# Shaping a nanobody against a DUF433 protein

Our target is a DUF433 domain-containing protein from the Terrabacteria group. The site pairs a stretch of strands and loops with a neighbouring helical surface.

Here is the target: MALTVAPERVPLEPDAHGALRVAGTRIPLDTVIAAFNQGASPEEIALSYPSLELADIYAIIAYYLRHRPTVDAYLEAQDRLAQEARERYGVNETSRQIRERLLARRLAD

And here is our starting nanobody: QVQLQESGGGLVQPGGSLRLSCAASGTINSGRSHGWYRQAPGKERELVASIYAGGIILYAESVEGRFTISRDNVKNTLYLQMNSLKPEDTAMYYCRDYYYDSWGQGTQVTVSS

Predicted structure:
Amino acid sequence: MALTVAPERVPLEPDAHGALRVAGTRIPLDTVIAAFNQGASPEEIALSYPSLELADIYAIIAYYLRHRPTVDAYLEAQDRLAQEARERYGVNETSRQIRERLLARRLAD
Amino acid sequence: QVQLQESGGGLVQPGGSLRLSCAASGTINSGRSHGWYRQAPGKERELVASIYAGGIILYAESVEGRFTISRDNVKNTLYLQMNSLKPEDTAMYYCRDYYYDSWGQGTQVTVSS
Repeated sequence: MALTVAPERVPLEPDAHGALRVAGTRIPLDTVIAAFNQGASPEEIALSYPSLELADIYAIIAYYLRHRPTVDAYLEAQDRLAQEARERYGVNETSRQIRERLLARRLAD
Repeated sequence: QVQLQESGGGLVQPGGSLRLSCAASGTINSGRSHGWYRQAPGKERELVASIYAGGIILYAESVEGRFTISRDNVKNTLYLQMNSLKPEDTAMYYCRDYYYDSWGQGTQVTVSS
């Protein structure tokens, strides 16, 4: 049987609020890239986040390495959203709780 | 809060093309993320294409290769170029600003012979 080489999609999808997560999981792109930039190998990341498939981690890191300015700009924009949420609702809430509260208020308006 | 206004919908034959526009009262640029969604009667609203801060682009599998999302920072406008349209693309199309979580009113696309 001959090998067919088809393009593969980068395993990313938006959550309900437009943030990128690893496809089929609730793990944000931010989490994978932060771990990688702190020196974790894809194998170490997979051990830390059992819902992630190793192949997906490698695919995401490969995408990142080819598109660093683009992904870094995305991550900076996400950090700005989190910073704005903390300034509005205080520092004692988790970033996810704050983000969901902000998005709920925007939808209610 | 940003206001969004879609335009460019209409009736088109299968295989045809349309370009949707979304004008924003705020800035559309590489620091912001936007998307196009669609909703057919009786179905849930689904993602069609997104463009994120920094330029990451995602397409729904059903439209990849046929649709192109883009933005024009000078005109403050988001676009969706739709080629090779199929009856299955018939829906109300909405643009979305992820930062403000704001939606436009929608523009109808109908693909019918």

We number residues sequentially along each chain, without an antibody scheme. The binder's CDR2 lays Tyr52, Ile56 and Leu58 around target Leu20, while its CDR3 reaches target Ala16 and Gly18. Its framework adds a salt bridge from Glu64 to target Arg9.

Every structure and every change in binding here comes from computation, not measurement. We compare each variant with the best so far, the working design.

## 1. Position 54

We begin with valine in place of Gly54, a CDR2 residue that grazes target Thr70 and Ala73. This variant's predicted affinity sinks below the working design's. No reliable pose emerges; perhaps a branched side chain crowds the helix.

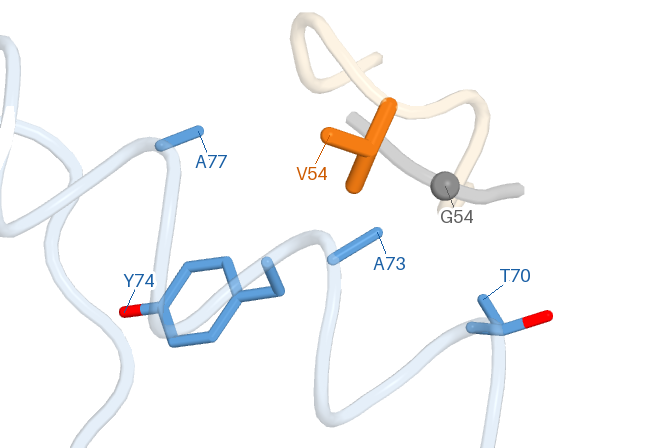
Valine in place of Gly54 near target Thr70 and Ala73, with the old residue gray, the new orange and the target blue. Here and below, any dashes link polar atoms that lie close in one sampled model; only those that persist from model to model count as bonds in the text.

## 2. Position 56

Next comes histidine in place of Ile56, which nestles against target Leu20, Val71 and Tyr74. On assessment, the binder is predicted to underperform the working design. Its placement becomes uncertain, and a polar ring probably suits this greasy patch poorly.

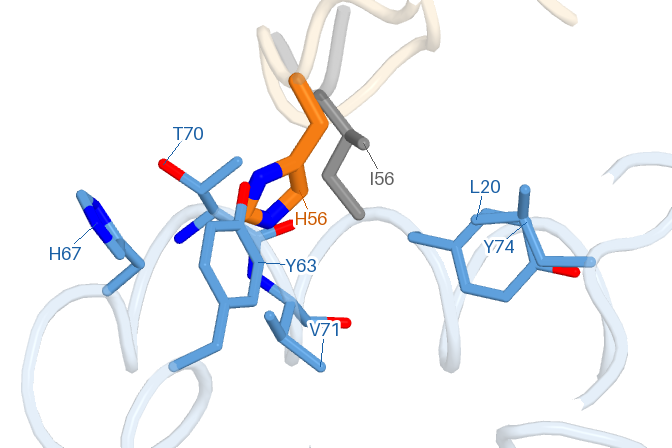
Histidine in place of Ile56, overlaid on the earlier pose beside target Leu20, Val71 and Tyr74.

## 3. Position 53

Binder Ala53 lightly brushes target Tyr74 and Ala77. If you put asparagine in its place, predicted binding goes down. We get no dependable pose, though the larger, polar amide may be hard to fit against the helix.

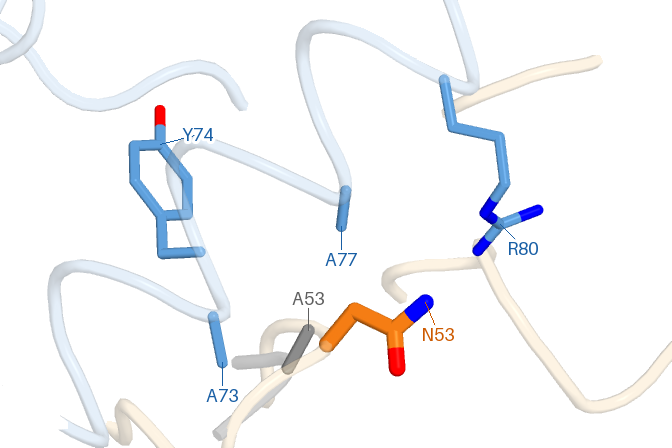
Asparagine in place of Ala53, near target Tyr74 and Ala77.

## 4. Position 100

In CDR3, Tyr100 makes no lasting contact with the target. With glutamine in its place, the target is expected to find the binder a tighter partner, so we keep it. Glutamine makes no lasting contact either, but binder Tyr52 gains a hydrogen bond to the backbone of target Gly18. The benefit is presumably indirect.

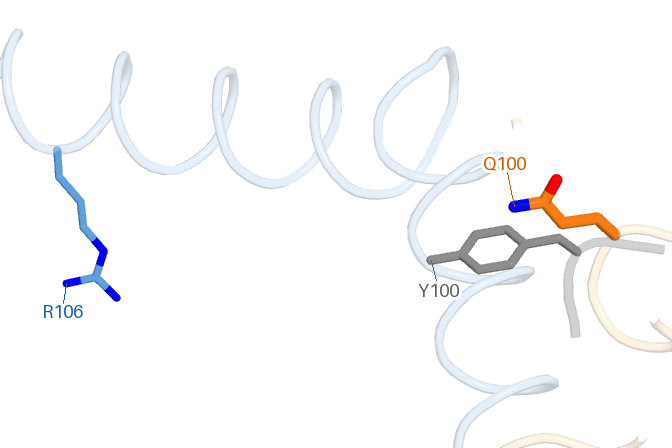
Glutamine in place of Tyr100, with target Arg106.

## 5. Position 52

Now take phenylalanine in place of Tyr52, which makes that hydrogen bond and rests against target Gly18, Leu20 and Tyr74. Predicted affinity stays about level, and tyrosine remains.

Phenylalanine loses the bond but keeps the packing and adds target Pro14. Elsewhere, binder Tyr98 gains target His17, while binder Tyr99 loses a hydrogen bond to target Glu84. These gains and losses may cancel.

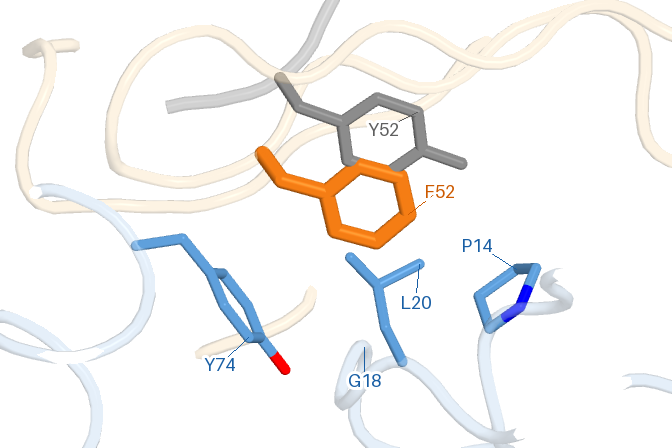
Phenylalanine in place of Tyr52, among target Pro14, Gly18, Leu20 and Tyr74.

## 6. Position 55

Consider lysine in place of Gly55, which only just reaches target Thr70. In the prediction, this binder falls far short of the working design. It finds no convincing pose, possibly because the CDR2 turn needs glycine's backbone freedom.

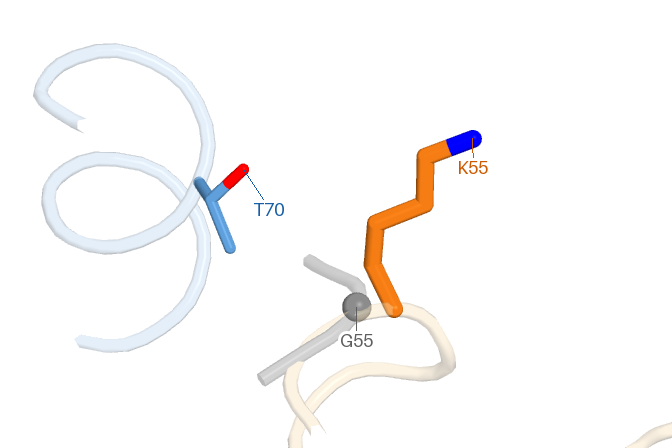
Lysine in place of Gly55, overlaid on the earlier pose near target Thr70.

## 7. Position 55

What about aspartate in place of Gly55, beside that same target Thr70? Make this mutation and computed binding goes down, again with no settled pose. Since both charges cost us, losing glycine is the likelier explanation.

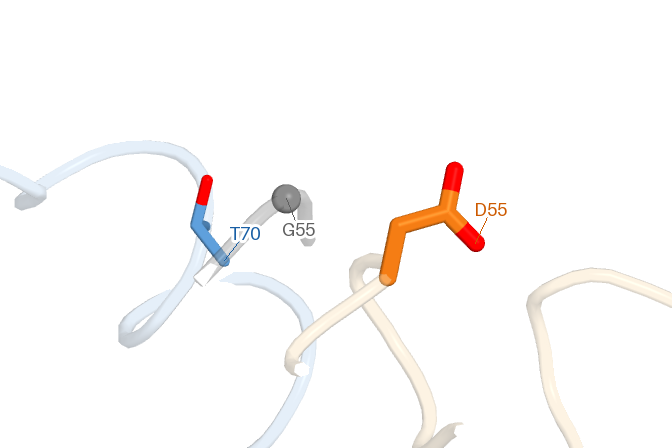
Aspartate in place of Gly55, near target Thr70.

## 8. Position 52

Here we have histidine in place of Tyr52, whose target partners are Gly18, Leu20 and Tyr74. The target is predicted to find this a far tighter partner, and it becomes our working design.

Histidine keeps the backbone hydrogen bond and lies against target Pro14, Gly18 and Leu20. Around it, binder Ser33 now bonds to the backbone of target Gly18, binder Ala53 meets target Tyr74, and binder Tyr98 meets target Pro14. A smaller ring that still hydrogen-bonds may let its neighbours settle closer.

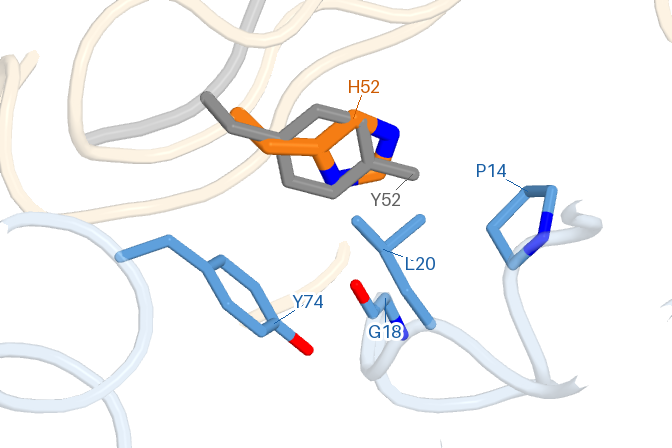
Histidine in place of Tyr52, among target Pro14, Gly18, Leu20 and Tyr74.

## 9. Positions 33, 52 and 53

This variant has glutamate in place of Ser33, phenylalanine in place of His52 and threonine in place of Ala53. The serine and histidine bond to target Gly18, and the alanine touches target Tyr74. Modelled affinity drops below the working design's.

The binder adopts a different pose, with Phe52 against target Glu44 and Leu47, and Thr53 without a stable partner. Its Glu33 sits near target Glu44, probably a repulsive pairing, but we cannot blame one mutation.

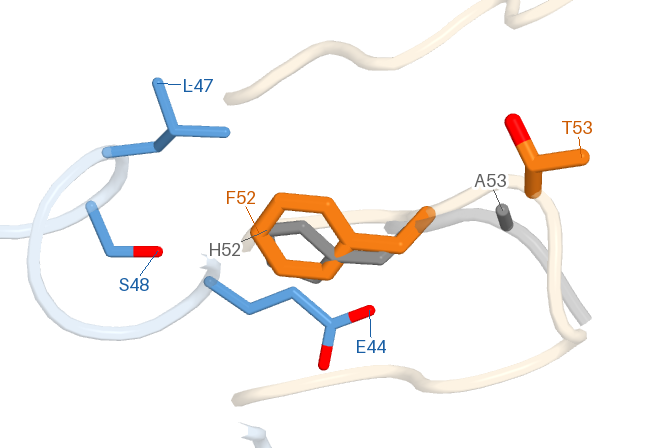
Phenylalanine and threonine in place of His52 and Ala53, near target Glu44 and Leu47, with the old binder overlaid on the new pose.

## 10. Positions 33, 34 and 100

Now we have alanine in place of Ser33, tyrosine in place of His34 and tyrosine in place of Gln100. Of the old residues, only Ser33 holds the target, at Gly18. Once assessed, this binder is predicted to outperform the working design, and all three mutations carry forward.

Ala33 touches target Gly18 without the hydrogen bond, neither tyrosine makes a lasting contact, and binder His52 loses target Pro14. These contacts do not explain the gain.

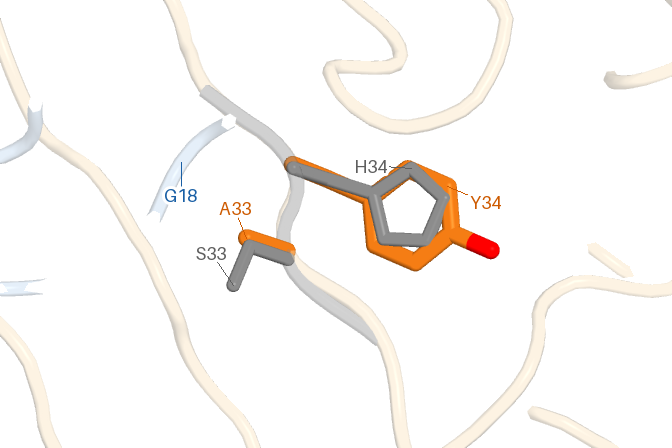
Alanine and tyrosine in place of Ser33 and His34, with target Gly18.

## 11. Position 98

Binder Tyr98 lies across target Pro14, His17 and Gly18. If you put arginine in its place, predicted binding goes down sharply. No trustworthy pose remains, suggesting that a flexible, charged chain cannot stand in for the flat ring.

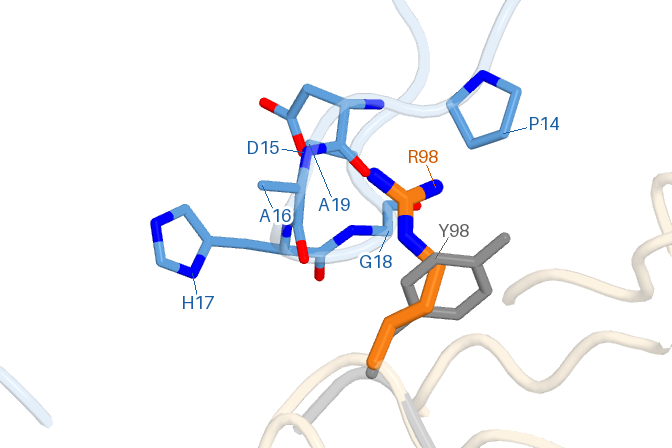
Arginine in place of Tyr98, overlaid on the earlier pose by target Pro14, His17 and Gly18.

## 12. Positions 50, 56 and 99

Take glycine in place of Ser50, valine in place of Ile56 and methionine in place of Tyr99. On the target, the serine skims Pro14, the isoleucine covers Leu20, Val71 and Tyr74, and the tyrosine meets Leu81. The target is expected to find this a much looser partner. The pose is unresolved; reduced packing is plausible, but we cannot separate the three effects.

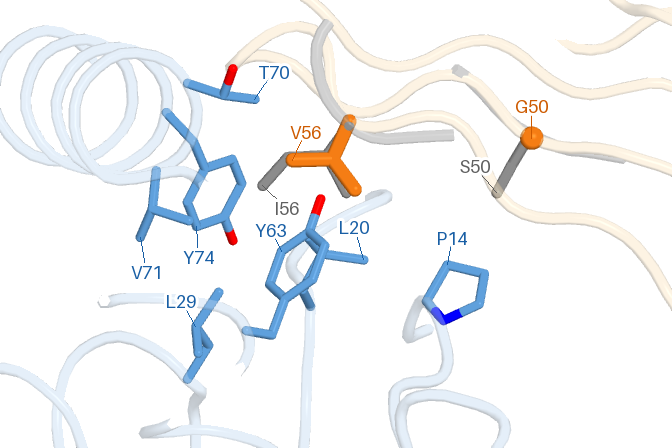
Valine and glycine in place of Ile56 and Ser50, overlaid on the earlier pose near target Pro14, Leu20, Val71 and Tyr74.

## 13. Position 58

Next is tyrosine in place of Leu58, which contacts target Leu12, Glu13 and Leu20. Computed affinity holds roughly level, so leucine stays.

The ring rests on target Glu13 and Pro14. Binder His52 regains target Pro14 and binder Tyr99 bonds to target Glu84, while binder Ala33 and Tyr98 lose target Gly18 and Pro14, respectively. It looks like an even trade.

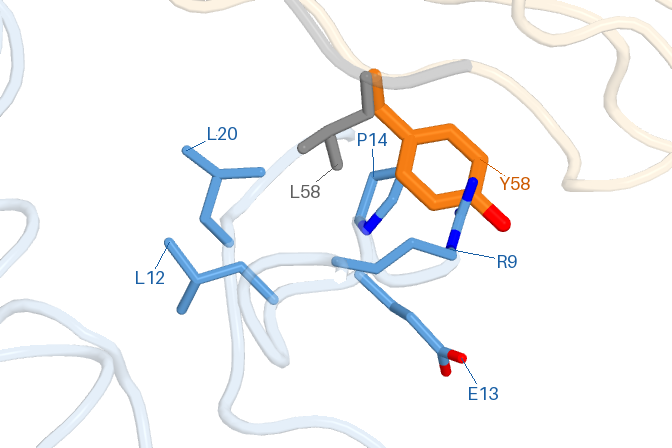
Tyrosine in place of Leu58, near target Leu12, Glu13, Pro14 and Leu20.

## 14. Positions 33, 56 and 98

Here we combine leucine in place of Ala33, threonine in place of Ile56 and arginine in place of Tyr98. The old residues cover target Gly18, the Leu20 patch and the turn around His17. The binder is predicted to underperform badly, and has no clear pose. Arginine was very costly alone and may be explanation enough.

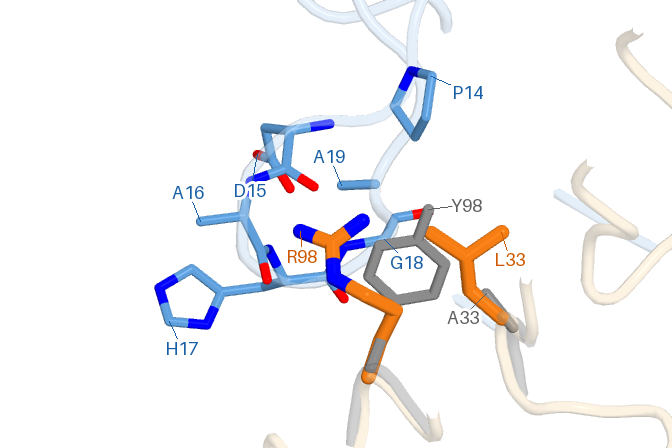
Arginine and leucine in place of Tyr98 and Ala33, overlaid on the earlier pose by target Pro14, His17 and Gly18.

## 15. Position 50

Binder Ser50 makes only glancing contact with target Pro14. Put alanine in its place, and modelled binding goes down. Alanine has no persistent target contact, but so small a change explains little. Perhaps the hydroxyl helps organize the binder itself.

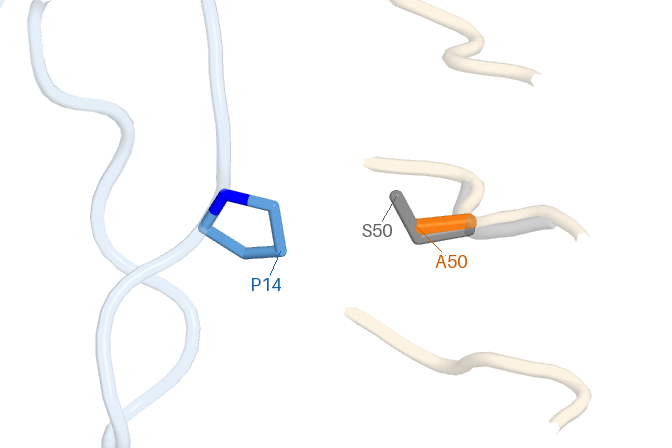
Alanine in place of Ser50, near target Pro14.

## 16. Position 58

Now consider lysine in place of Leu58, against target Leu12, Glu13 and Leu20. We get a far looser predicted partner for the target, with no reliable placement. Despite the nearby glutamate, burying a charge beside two leucines is probably expensive, a cost uncharged tyrosine avoids.

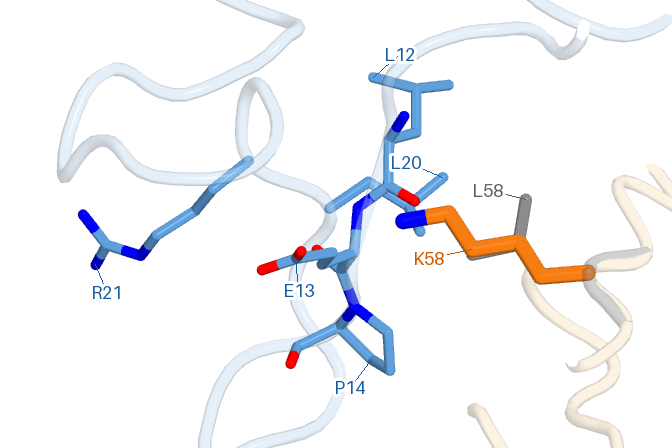
Lysine in place of Leu58, overlaid on the earlier pose beside target Leu12, Glu13 and Leu20.

## 17. Position 33

This variant puts serine back in place of Ala33, which touches target Gly18. Predicted affinity stays about level, and we retain alanine. Serine restores the backbone hydrogen bond, perhaps just repaying the cost of shedding water. So variant 10's gain probably owes more to its other mutations.

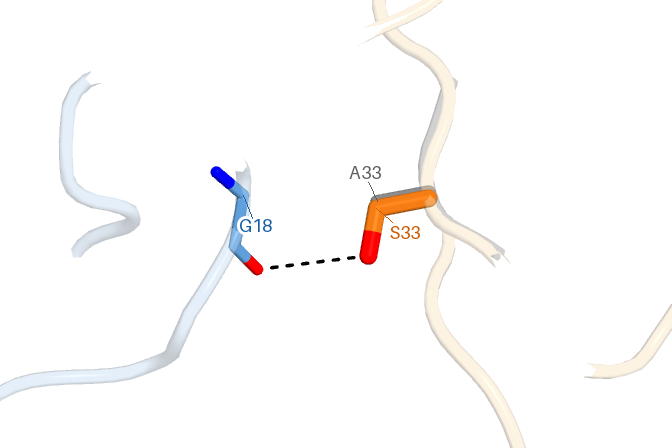
Serine in place of Ala33, beside target Gly18.

## 18. Position 54

We turn to leucine in place of Gly54, which skirts target Thr70, Ala73 and Tyr74. By prediction, this binder trails the working design by a wide margin. As with valine, no firm pose appears, suggesting little room beside the helix.

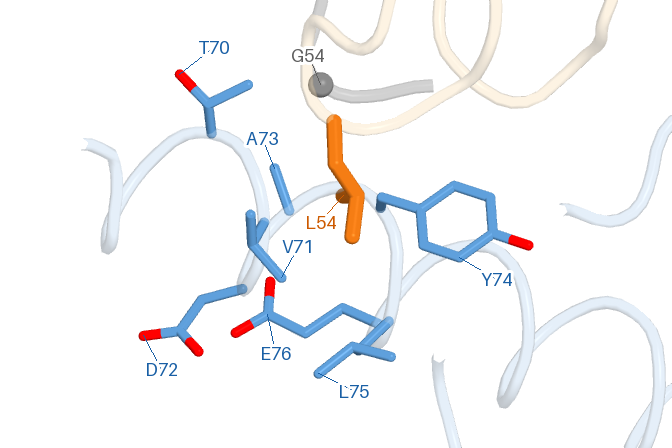
Leucine in place of Gly54, overlaid on the earlier pose near target Thr70, Ala73 and Tyr74.

## What the target wants

Our best design is variant 10, predicted to bind far better than the start, with a confidently modelled interface. It carries alanine in place of Ser33, tyrosine in place of His34 and histidine in place of Tyr52; position 100 is tyrosine again.

Its sequence is: QVQLQESGGGLVQPGGSLRLSCAASGTINSGRAYGWYRQAPGKERELVASIHAGGIILYAESVEGRFTISRDNVKNTLYLQMNSLKPEDTAMYYCRDYYYDSWGQGTQVTVSS

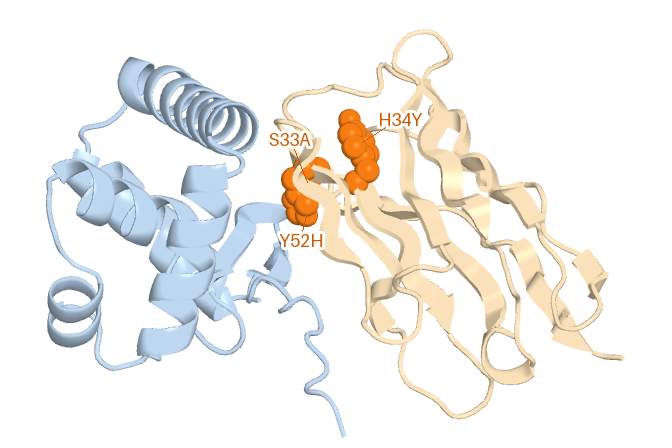
The final complex, with the target pale blue, the binder pale orange and side chains that differ from the start as orange spheres.

The predictions favor histidine at binder position 52, a compact ring bonding to the backbone of target Gly18. Around it, they favor hydrophobic isoleucine at 56, leucine or tyrosine at 58, and aromatic tyrosine at 98. Small residues suit the neighbouring positions: alanine or serine at 33, serine at 50 and alanine at 53.

The modelled interface also joins binder Tyr59, Glu61 and Glu64 to target Arg9, and binder Leu47, Arg96 and Tyr99 to target Pro14, Ala16 and Leu81, respectively, though no variant tests these alone.

What should you avoid? The predictions argue against replacing the binder's glycines at 54 and 55, putting a polar residue at 56, or bringing positive charge to 58 or 98.